# Redesigning a minibinder against methylated-DNA–[protein]-cysteine S-methyltransferase

The target, a methyltransferase from the Terrabacteria group: MKEETITVHGYHFRVCYEGEEIDGIYRTEQKGKKAGSPVVQKLESQLKEYWEGERKYFDVKLQMKGTDFQIACWKALLKIPYGETRSYQEIASMVGKEKACRAVGQAIHQNPFIIVVPCHRVISKNGSLGGYFYGEDMKRHLLEIEKSEPSHGIIDYRK

The starting 68-residue binder: QSPFALLPRYSEAELLALARRYLTPAEYERFAEVVRAIRSGDPEKLAEFGGSPADHDLFFKLYREVNR

The predicted pose of the binder on its target:
């Protein structure tokens, strides 16, 4: 596993990769360097576009490794549109495990691809941010970036 | 390959024993708090607990020592 540290918008990220696939994106206190590998350069560029409000979706290849249940939860996160949020219960319903909200919470908090797999879009039913082991400061900033004028019809996104 | 792969691989007791072996006492105390919060699985408790970039660095530090 290869690793580089990058800095985008004042946030430092540890990027783990193998070949042209990303194995993980994590927060770190270590200041980053200019990205050296093509896959990390691509991710860095897309993160910059995202922070500037110019990108809503990422075009990078992820190597998801986890249990079938974890991967299902992370794929359900990818279905949450930019600028929208879901509850933990809604994610549990999406993966067909309506009674497993605690296990869904565990899987979401173990998301190995910060920002690109959008766990920041999951909030508690009461509207609180919920836990974000990548830092609540960043979760708030990510939600603020995506909070252009809210889609006026999002009421129907609860399925 | 993920440092979070330590969580399903080890019981809480085993994970804390590894942390006690490889982390400083202050790092251990914080790591133990984070592990207990994650294993609770309660989104509301996780919301109250919070986290930081340093918590990820602790998981990476332990992961590297265990896989050295």

The site spans a target sheet bearing Arg14, Cys16 and Tyr26, a helix bearing Gln106, His109 and Gln110, and neighbouring loops, including one around Phe133. Every structure and outcome here is a computational prediction, with no assay behind it. Each mutant is compared with the working design, the best so far, and its mutations are kept only if it does better.

## Phe4Gln and Phe60Leu

Phe4Gln with Phe60Leu makes for a far worse predicted binder, with no reliable docking. Binder Phe4 had rested on target Tyr26 and Gln110, and binder Phe60 on target Arg14, Cys16 and Tyr26. Both aromatic rings go at once, so either loss could be responsible.

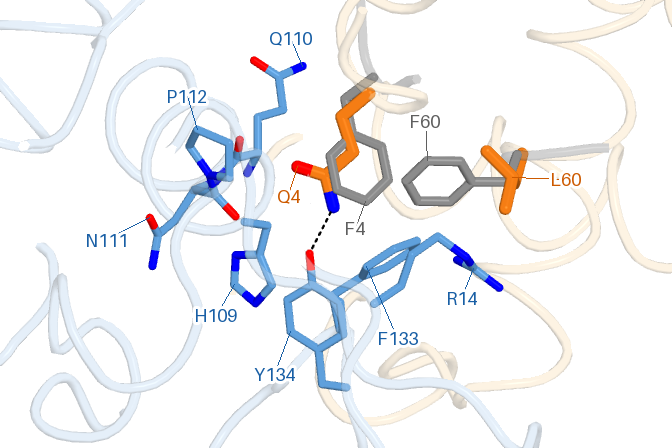
Phe4Gln and Phe60Leu near target Arg14, Gln110 and Phe133, with old side chains gray, new ones orange and target residues blue. Each close-up shows one of several predicted models, with close polar atoms joined by dashes; the discussion ignores those that don't recur across predictions.

## Ser2Asp, Leu46Ile and Gly51Ala

Modelled binding falls steeply after these mutations, and the complex cannot be placed with confidence. Binder Ser2 had hydrogen-bonded to target Tyr26, and binder Leu46 had lain against target His109 and Phe133. Binder Gly51 only grazed the target's Phe133 loop, where a methyl group may be awkward.

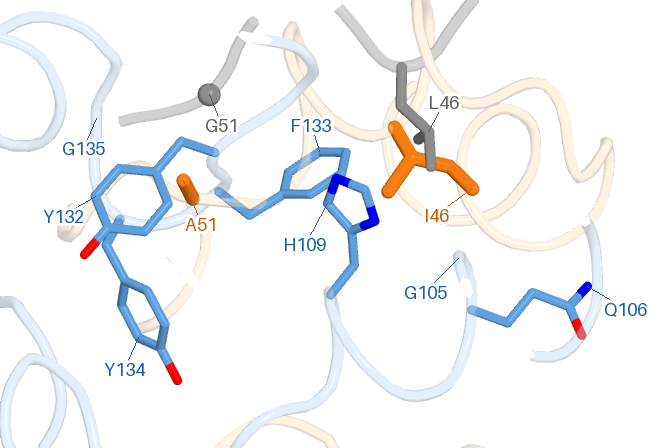
Leu46Ile and Gly51Ala laid onto the earlier pose, near target His109 and Phe133.

## Gly50Val, His56Trp and Asp57Gln

Under these changes, predicted affinity drops sharply and no dependable pose emerges. Binder Gly50 had no lasting contact, but His56 hydrogen-bonded to the target backbone at Arg27 and Phe133. Binder Asp57 formed a salt bridge with target Arg14, which neutral glutamine cannot reproduce.

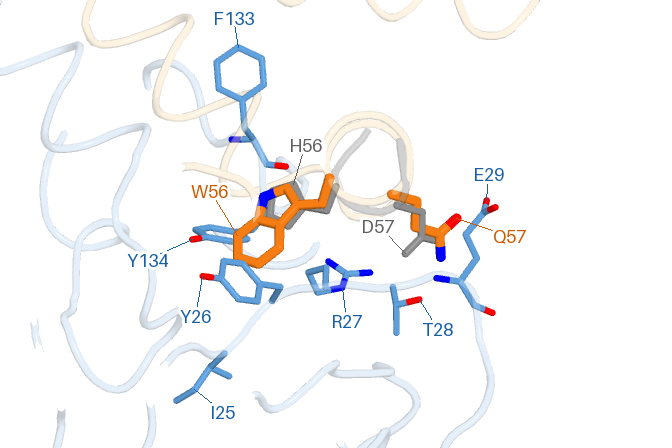
Asp57Gln and His56Trp laid onto the earlier pose, near target Arg27, Thr28 and Phe133.

## Pro8Asn, Phe49His and Ala54Lys

This trio appears to leave predicted affinity higher, and the mutant becomes the working design. In the binder's first helix, Pro8 only brushed target Gln110, whereas Asn8 hydrogen-bonds to target Gln70. Binder Lys54 lies against target Glu29 as alanine did, and position 49 still has no stable contact. The new bond may help, as may a positive charge near Glu29, but neither is isolated.

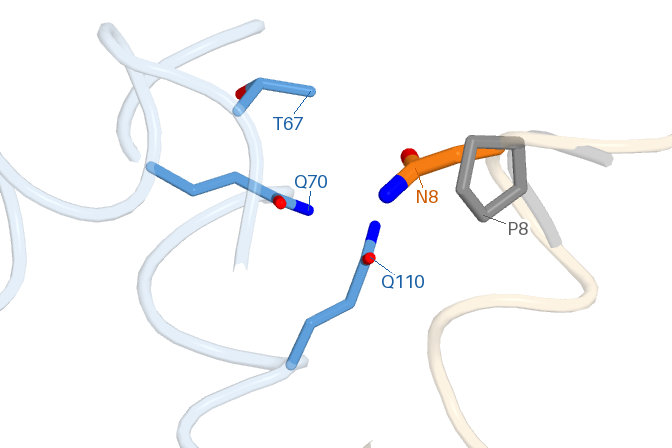
Pro8Asn with target Thr67, Gln70 and Gln110.

## Leu7Met and Leu23Phe

Leu7Met with Leu23Phe gives a better predicted binder, and both are carried forward. Binder Met7 leans on target Gln110 just as leucine did, and binder position 23 stays off the interface. The contacts do not explain the gain.

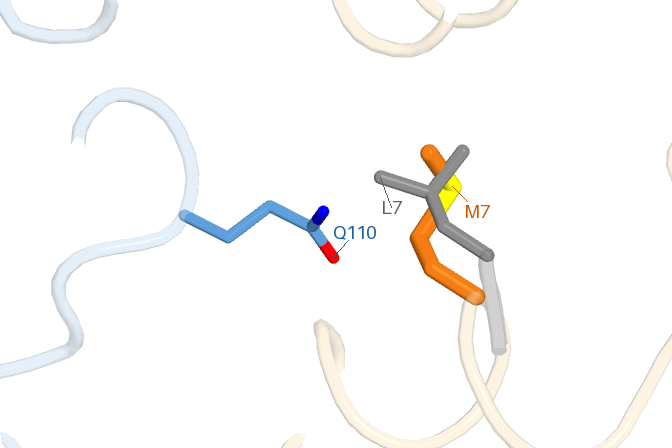
Leu7Met beside target Gln110.

## Phe4Ala, Asp57Glu and Phe60Met

Computed binding moves far downward with this set, leaving no trustworthy pose. Binder Phe4, which in the working design also reaches target Pro112 and Phe133, loses its ring, as does Phe60. Glu57 keeps the charge that paired with target Arg14, but its extra length may suit that partner and target Thr28 less well.

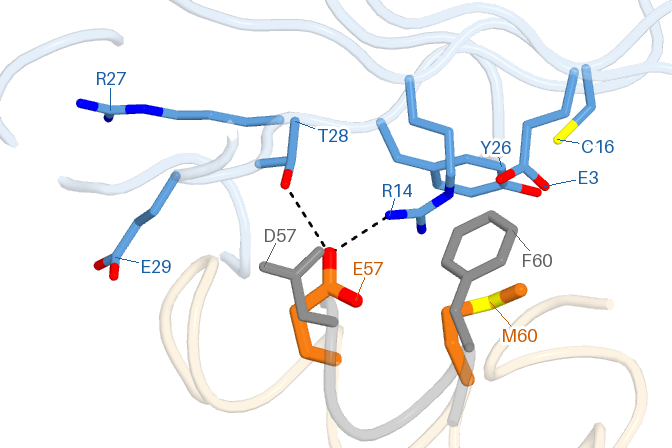
Asp57Glu and Phe60Met near target Arg14, Tyr26 and Thr28.

## Met7Asn, Ile38Met and Ala47Ser

With these mutations, predicted affinity hardly moves, and the working design stays. Binder Asn7 still meets target Gln110, and binder Met38 keeps isoleucine's contacts with target Gln110 and Phe133. Binder Ser47 trades packing against target Gly130 for a hydrogen bond to target Glu136. These positions seem to allow some latitude.

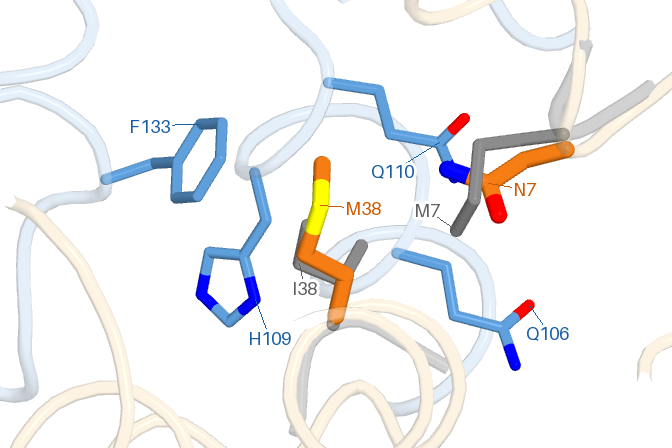
Ile38Met and Met7Asn near target Gln110 and Phe133.

## Gln1Trp, Val34Ile and Gly41Tyr

These substitutions leave expected affinity much lower. Binder Trp1 moves from target Lys65 to Met1 and Cys16, while binder Ile34 stays on target Phe133. Binder Tyr41 hydrogen-bonds to target Tyr88 and His109, where glycine scarcely made contact. However, binder Phe4 loses target Tyr26 and binder Met7 loses target Gln110, suggesting that the added bulk unseats the first helix.

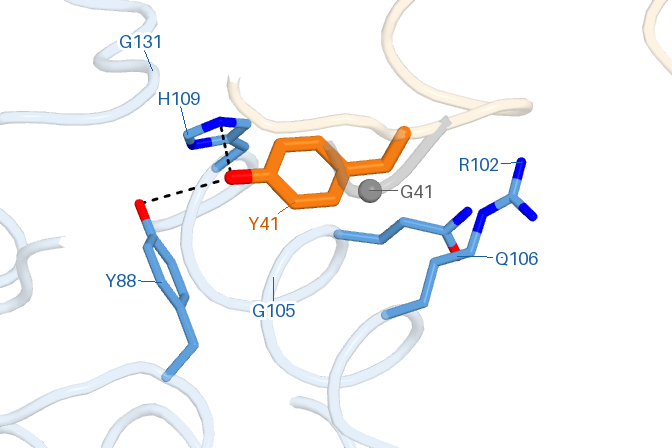
Gly41Tyr among target Tyr88, Arg102, Gln106 and His109.

## Ser2Ile, Ser40Tyr and Gly41Glu

This combination is predicted to make a far worse binder. Binder Ile2 gains packing against target Tyr26 and Pro112, Tyr40 makes a backbone hydrogen bond to target Arg102, and Glu41 only skims that arginine. The whole binder shifts, losing bonds from its Glu44 to target Ser128 and its Gly51 to target Gly135, which may outweigh the gains.

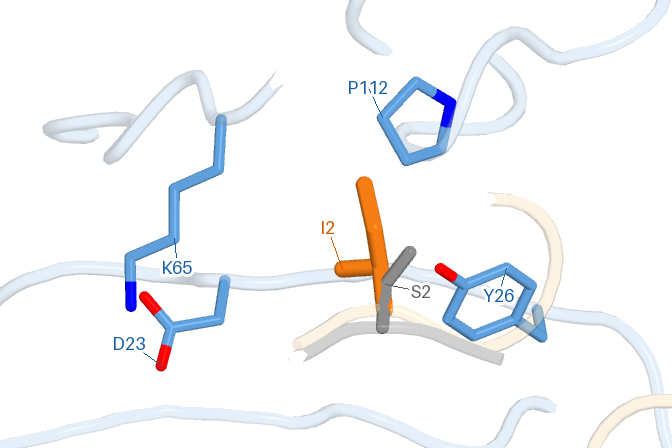
Ser2Ile near target Tyr26 and Pro112.

## Phe4Tyr, His56Phe and Phe60His

Modelled binding declines after these aromatic swaps. Binder Tyr4 keeps most of phenylalanine's contacts, but Phe56 cannot make histidine's hydrogen bond to the target's Phe133 backbone. Binder His60 leaves target Cys16 and Tyr26 and bonds to target Glu3, which loses its salt bridge to binder Arg64. Rings alone do not seem to be enough.

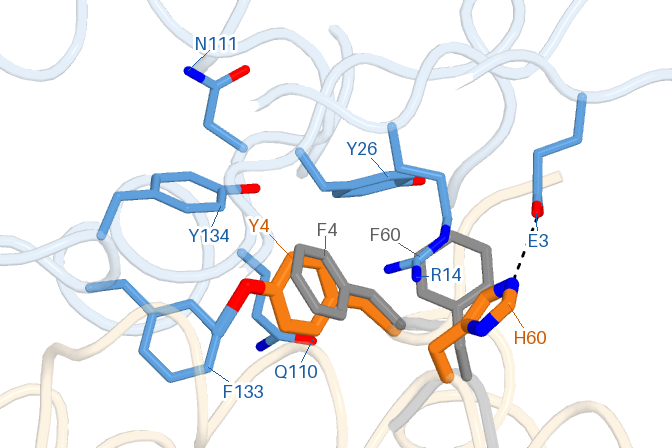
Phe4Tyr and Phe60His near target Glu3, Arg14, Tyr26 and Gln110.

## Asn8Thr, Pro53Trp and His56Phe

Here predicted affinity plunges, and the docking becomes uncertain. The mutations remove the binder side chains that bonded to target Gln70 and the Phe133 backbone. Binder Pro53 had nestled against target Arg27, Thr28 and Glu29, where tryptophan may be too large.

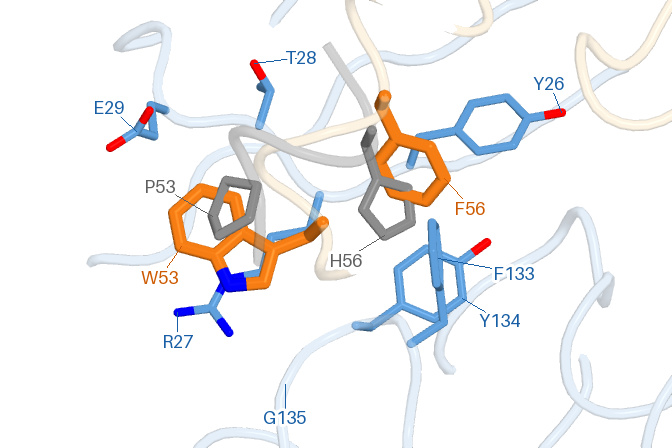
Pro53Trp and His56Phe near target Arg27, Glu29 and Phe133.

## Leu46Lys, Lys54Ile and Asp55Asn

These three leave computed affinity far lower. Binder Lys46 forms a salt bridge with target Glu136 but abandons leucine's packing against target His109, Gly131 and Tyr132. Binder Ile54 draws away from target Glu29, and Asn55 gains a bond to the target's Phe133 backbone. The new polar contacts apparently do not repay the lost packing.

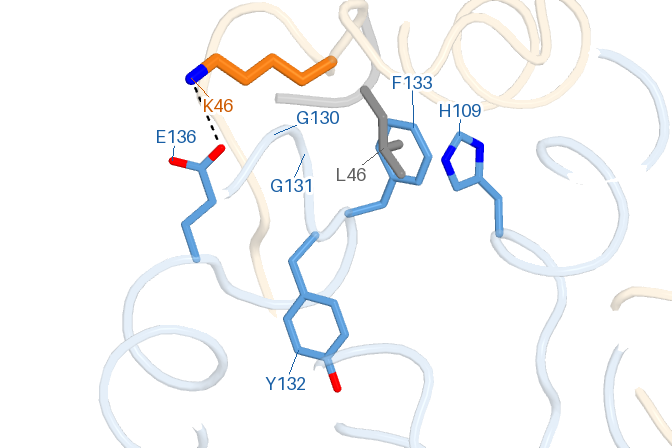
Leu46Lys near target His109, Tyr132 and Glu136.

## Asn8Phe, Leu46Phe and Ala47Glu

Together these make a much poorer predicted binder. Binder Phe8 touches target Gln70 without asparagine's hydrogen bond, while Phe46 keeps leucine's partners and adds target Phe133. Binder Glu47 bonds to target Ser128, which binder Glu44 releases, and sits close to target Glu136. Repulsion between Glu47 and Glu136 may contribute.

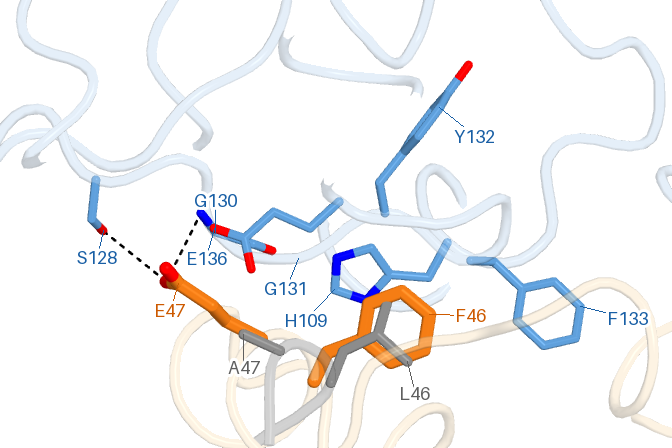
Leu46Phe and Ala47Glu near target His109, Ser128 and Glu136.

## Phe4Tyr, Gly41Asp and His56Tyr

Predicted binding drops heavily with these changes, and no convincing complex forms. Tyr4 was compatible with docking earlier, so suspicion leans toward the others. Binder Asp41 adds a side chain beside the target helix, and Tyr56 replaces the histidine that bonded to the target's Phe133 backbone.

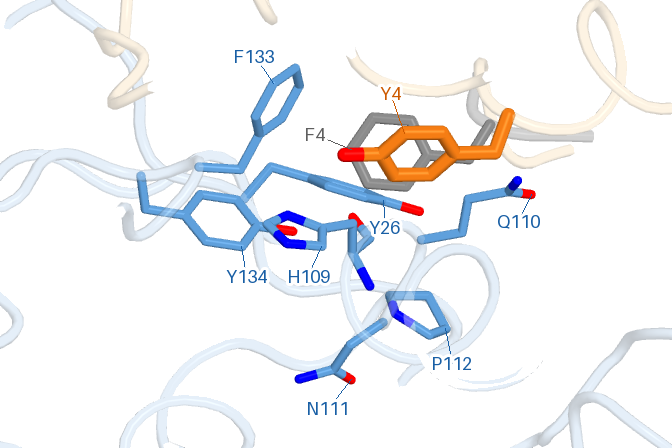
Phe4Tyr near target Tyr26, Gln110 and Phe133.

## Ile38Gln and Pro43Gln

Under Ile38Gln and Pro43Gln, modelled affinity goes down. Binder Gln38 gives up target Phe133 for His109 and a backbone hydrogen bond to Gln106. Binder Gln43 keeps target Tyr88 but loses proline's contacts with Gly130 and Gly131. A looser hold on that target loop may be the cost.

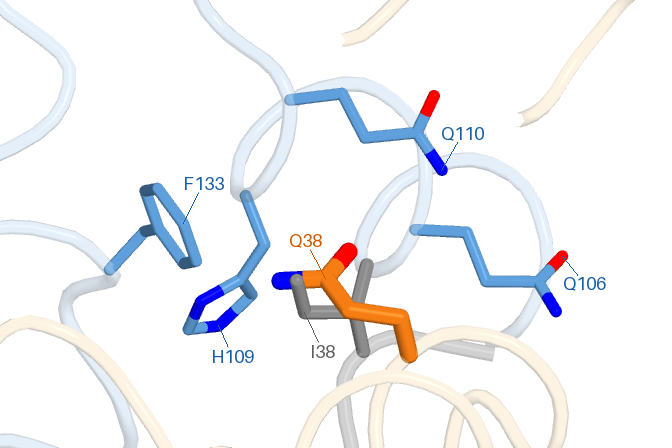
Ile38Gln among target Gln106, His109, Gln110 and Phe133.

## Asn8Arg and Leu46Gln

Asn8Arg with Leu46Gln leaves predicted affinity greatly reduced. Binder Arg8 touches target Gly66 instead of bonding to Gln70, and binder Gln46 retains target His109 but loses Gly131 and Tyr132. Either loss could matter.

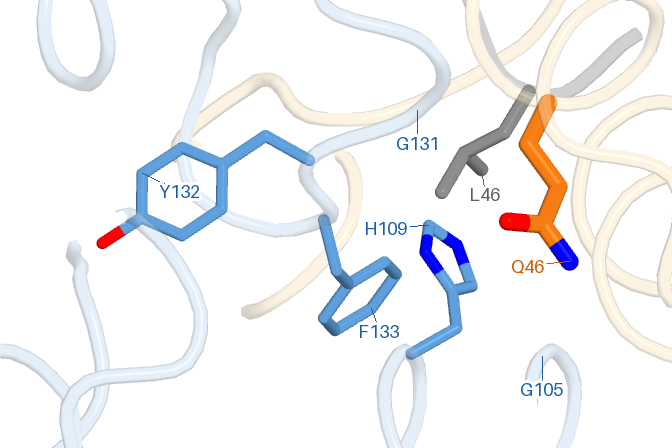
Leu46Gln near target His109, Gly131 and Tyr132.

## Met7Leu, Ile38Gln and Pro43Gln

This mutant is a better predicted binder and becomes the working design. Binder Leu7 still rests on target Gln110, and Gln43 on target Tyr88. Binder Gln38 now bonds to target Gln106 through both its own backbone and the target's. Binder Asn8 switches from target Gln70 to Gln110, and Leu46 gains a backbone bond to target His109, while Phe4 and Val34 release target Phe133.

The same glutamines did worse alongside Met7, so restoring leucine makes the difference in this background, perhaps by letting the binder settle onto the target helix.

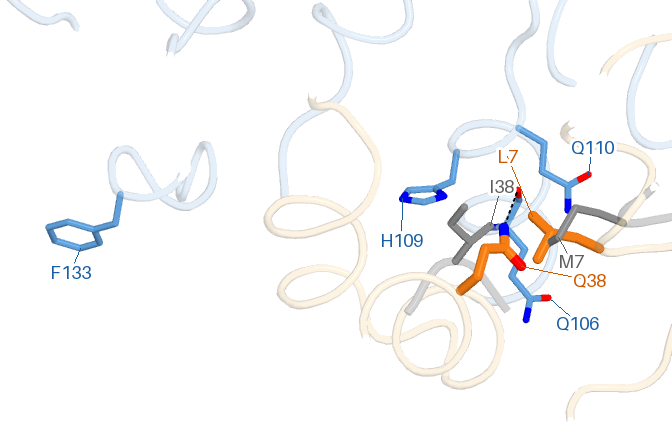
Ile38Gln and Met7Leu near target Gln106, His109 and Gln110.

## What this target wants

The best design overall: QSPFALLNRYSEAELLALARRYFTPAEYERFAEVVRAQRSGDQEKLAEHGGSPKDHDLFFKLYREVNR

It carries Pro8Asn, Leu23Phe, Ile38Gln, Pro43Gln, Phe49His and Ala54Lys, and is predicted to bind far better than the start, with a confidently modelled interface.

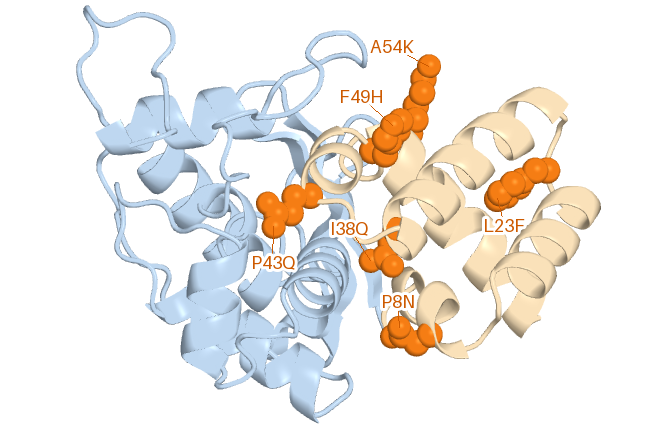
The final complex, with the target pale blue, the binder pale orange and side chains that differ from the start as orange spheres.

Because the mutations came in groups, most preferences are inferences. On the target sheet, the predictions favor binder Phe4 and Phe60 against Tyr26, compact Pro53 and hydrogen-bonding His56 beside Arg27, and short, acidic Asp57 paired with Arg14. Binder Arg64 adds a salt bridge to target Glu3.

Along the target helix, they favor binder Leu46 against His109, an amide at position 8 for Gln110, and Gln38 at Gln106, provided Gln38 and Gln43 are accompanied by Leu7. Contact with target Phe133 appears dispensable.

The predictions argue against adding a side chain at binder Gly41, replacing His56 with a larger ring, or trading established packing for new polar bonds. Several mutants gain contacts and still fare worse, so judge each new contact by what it displaces.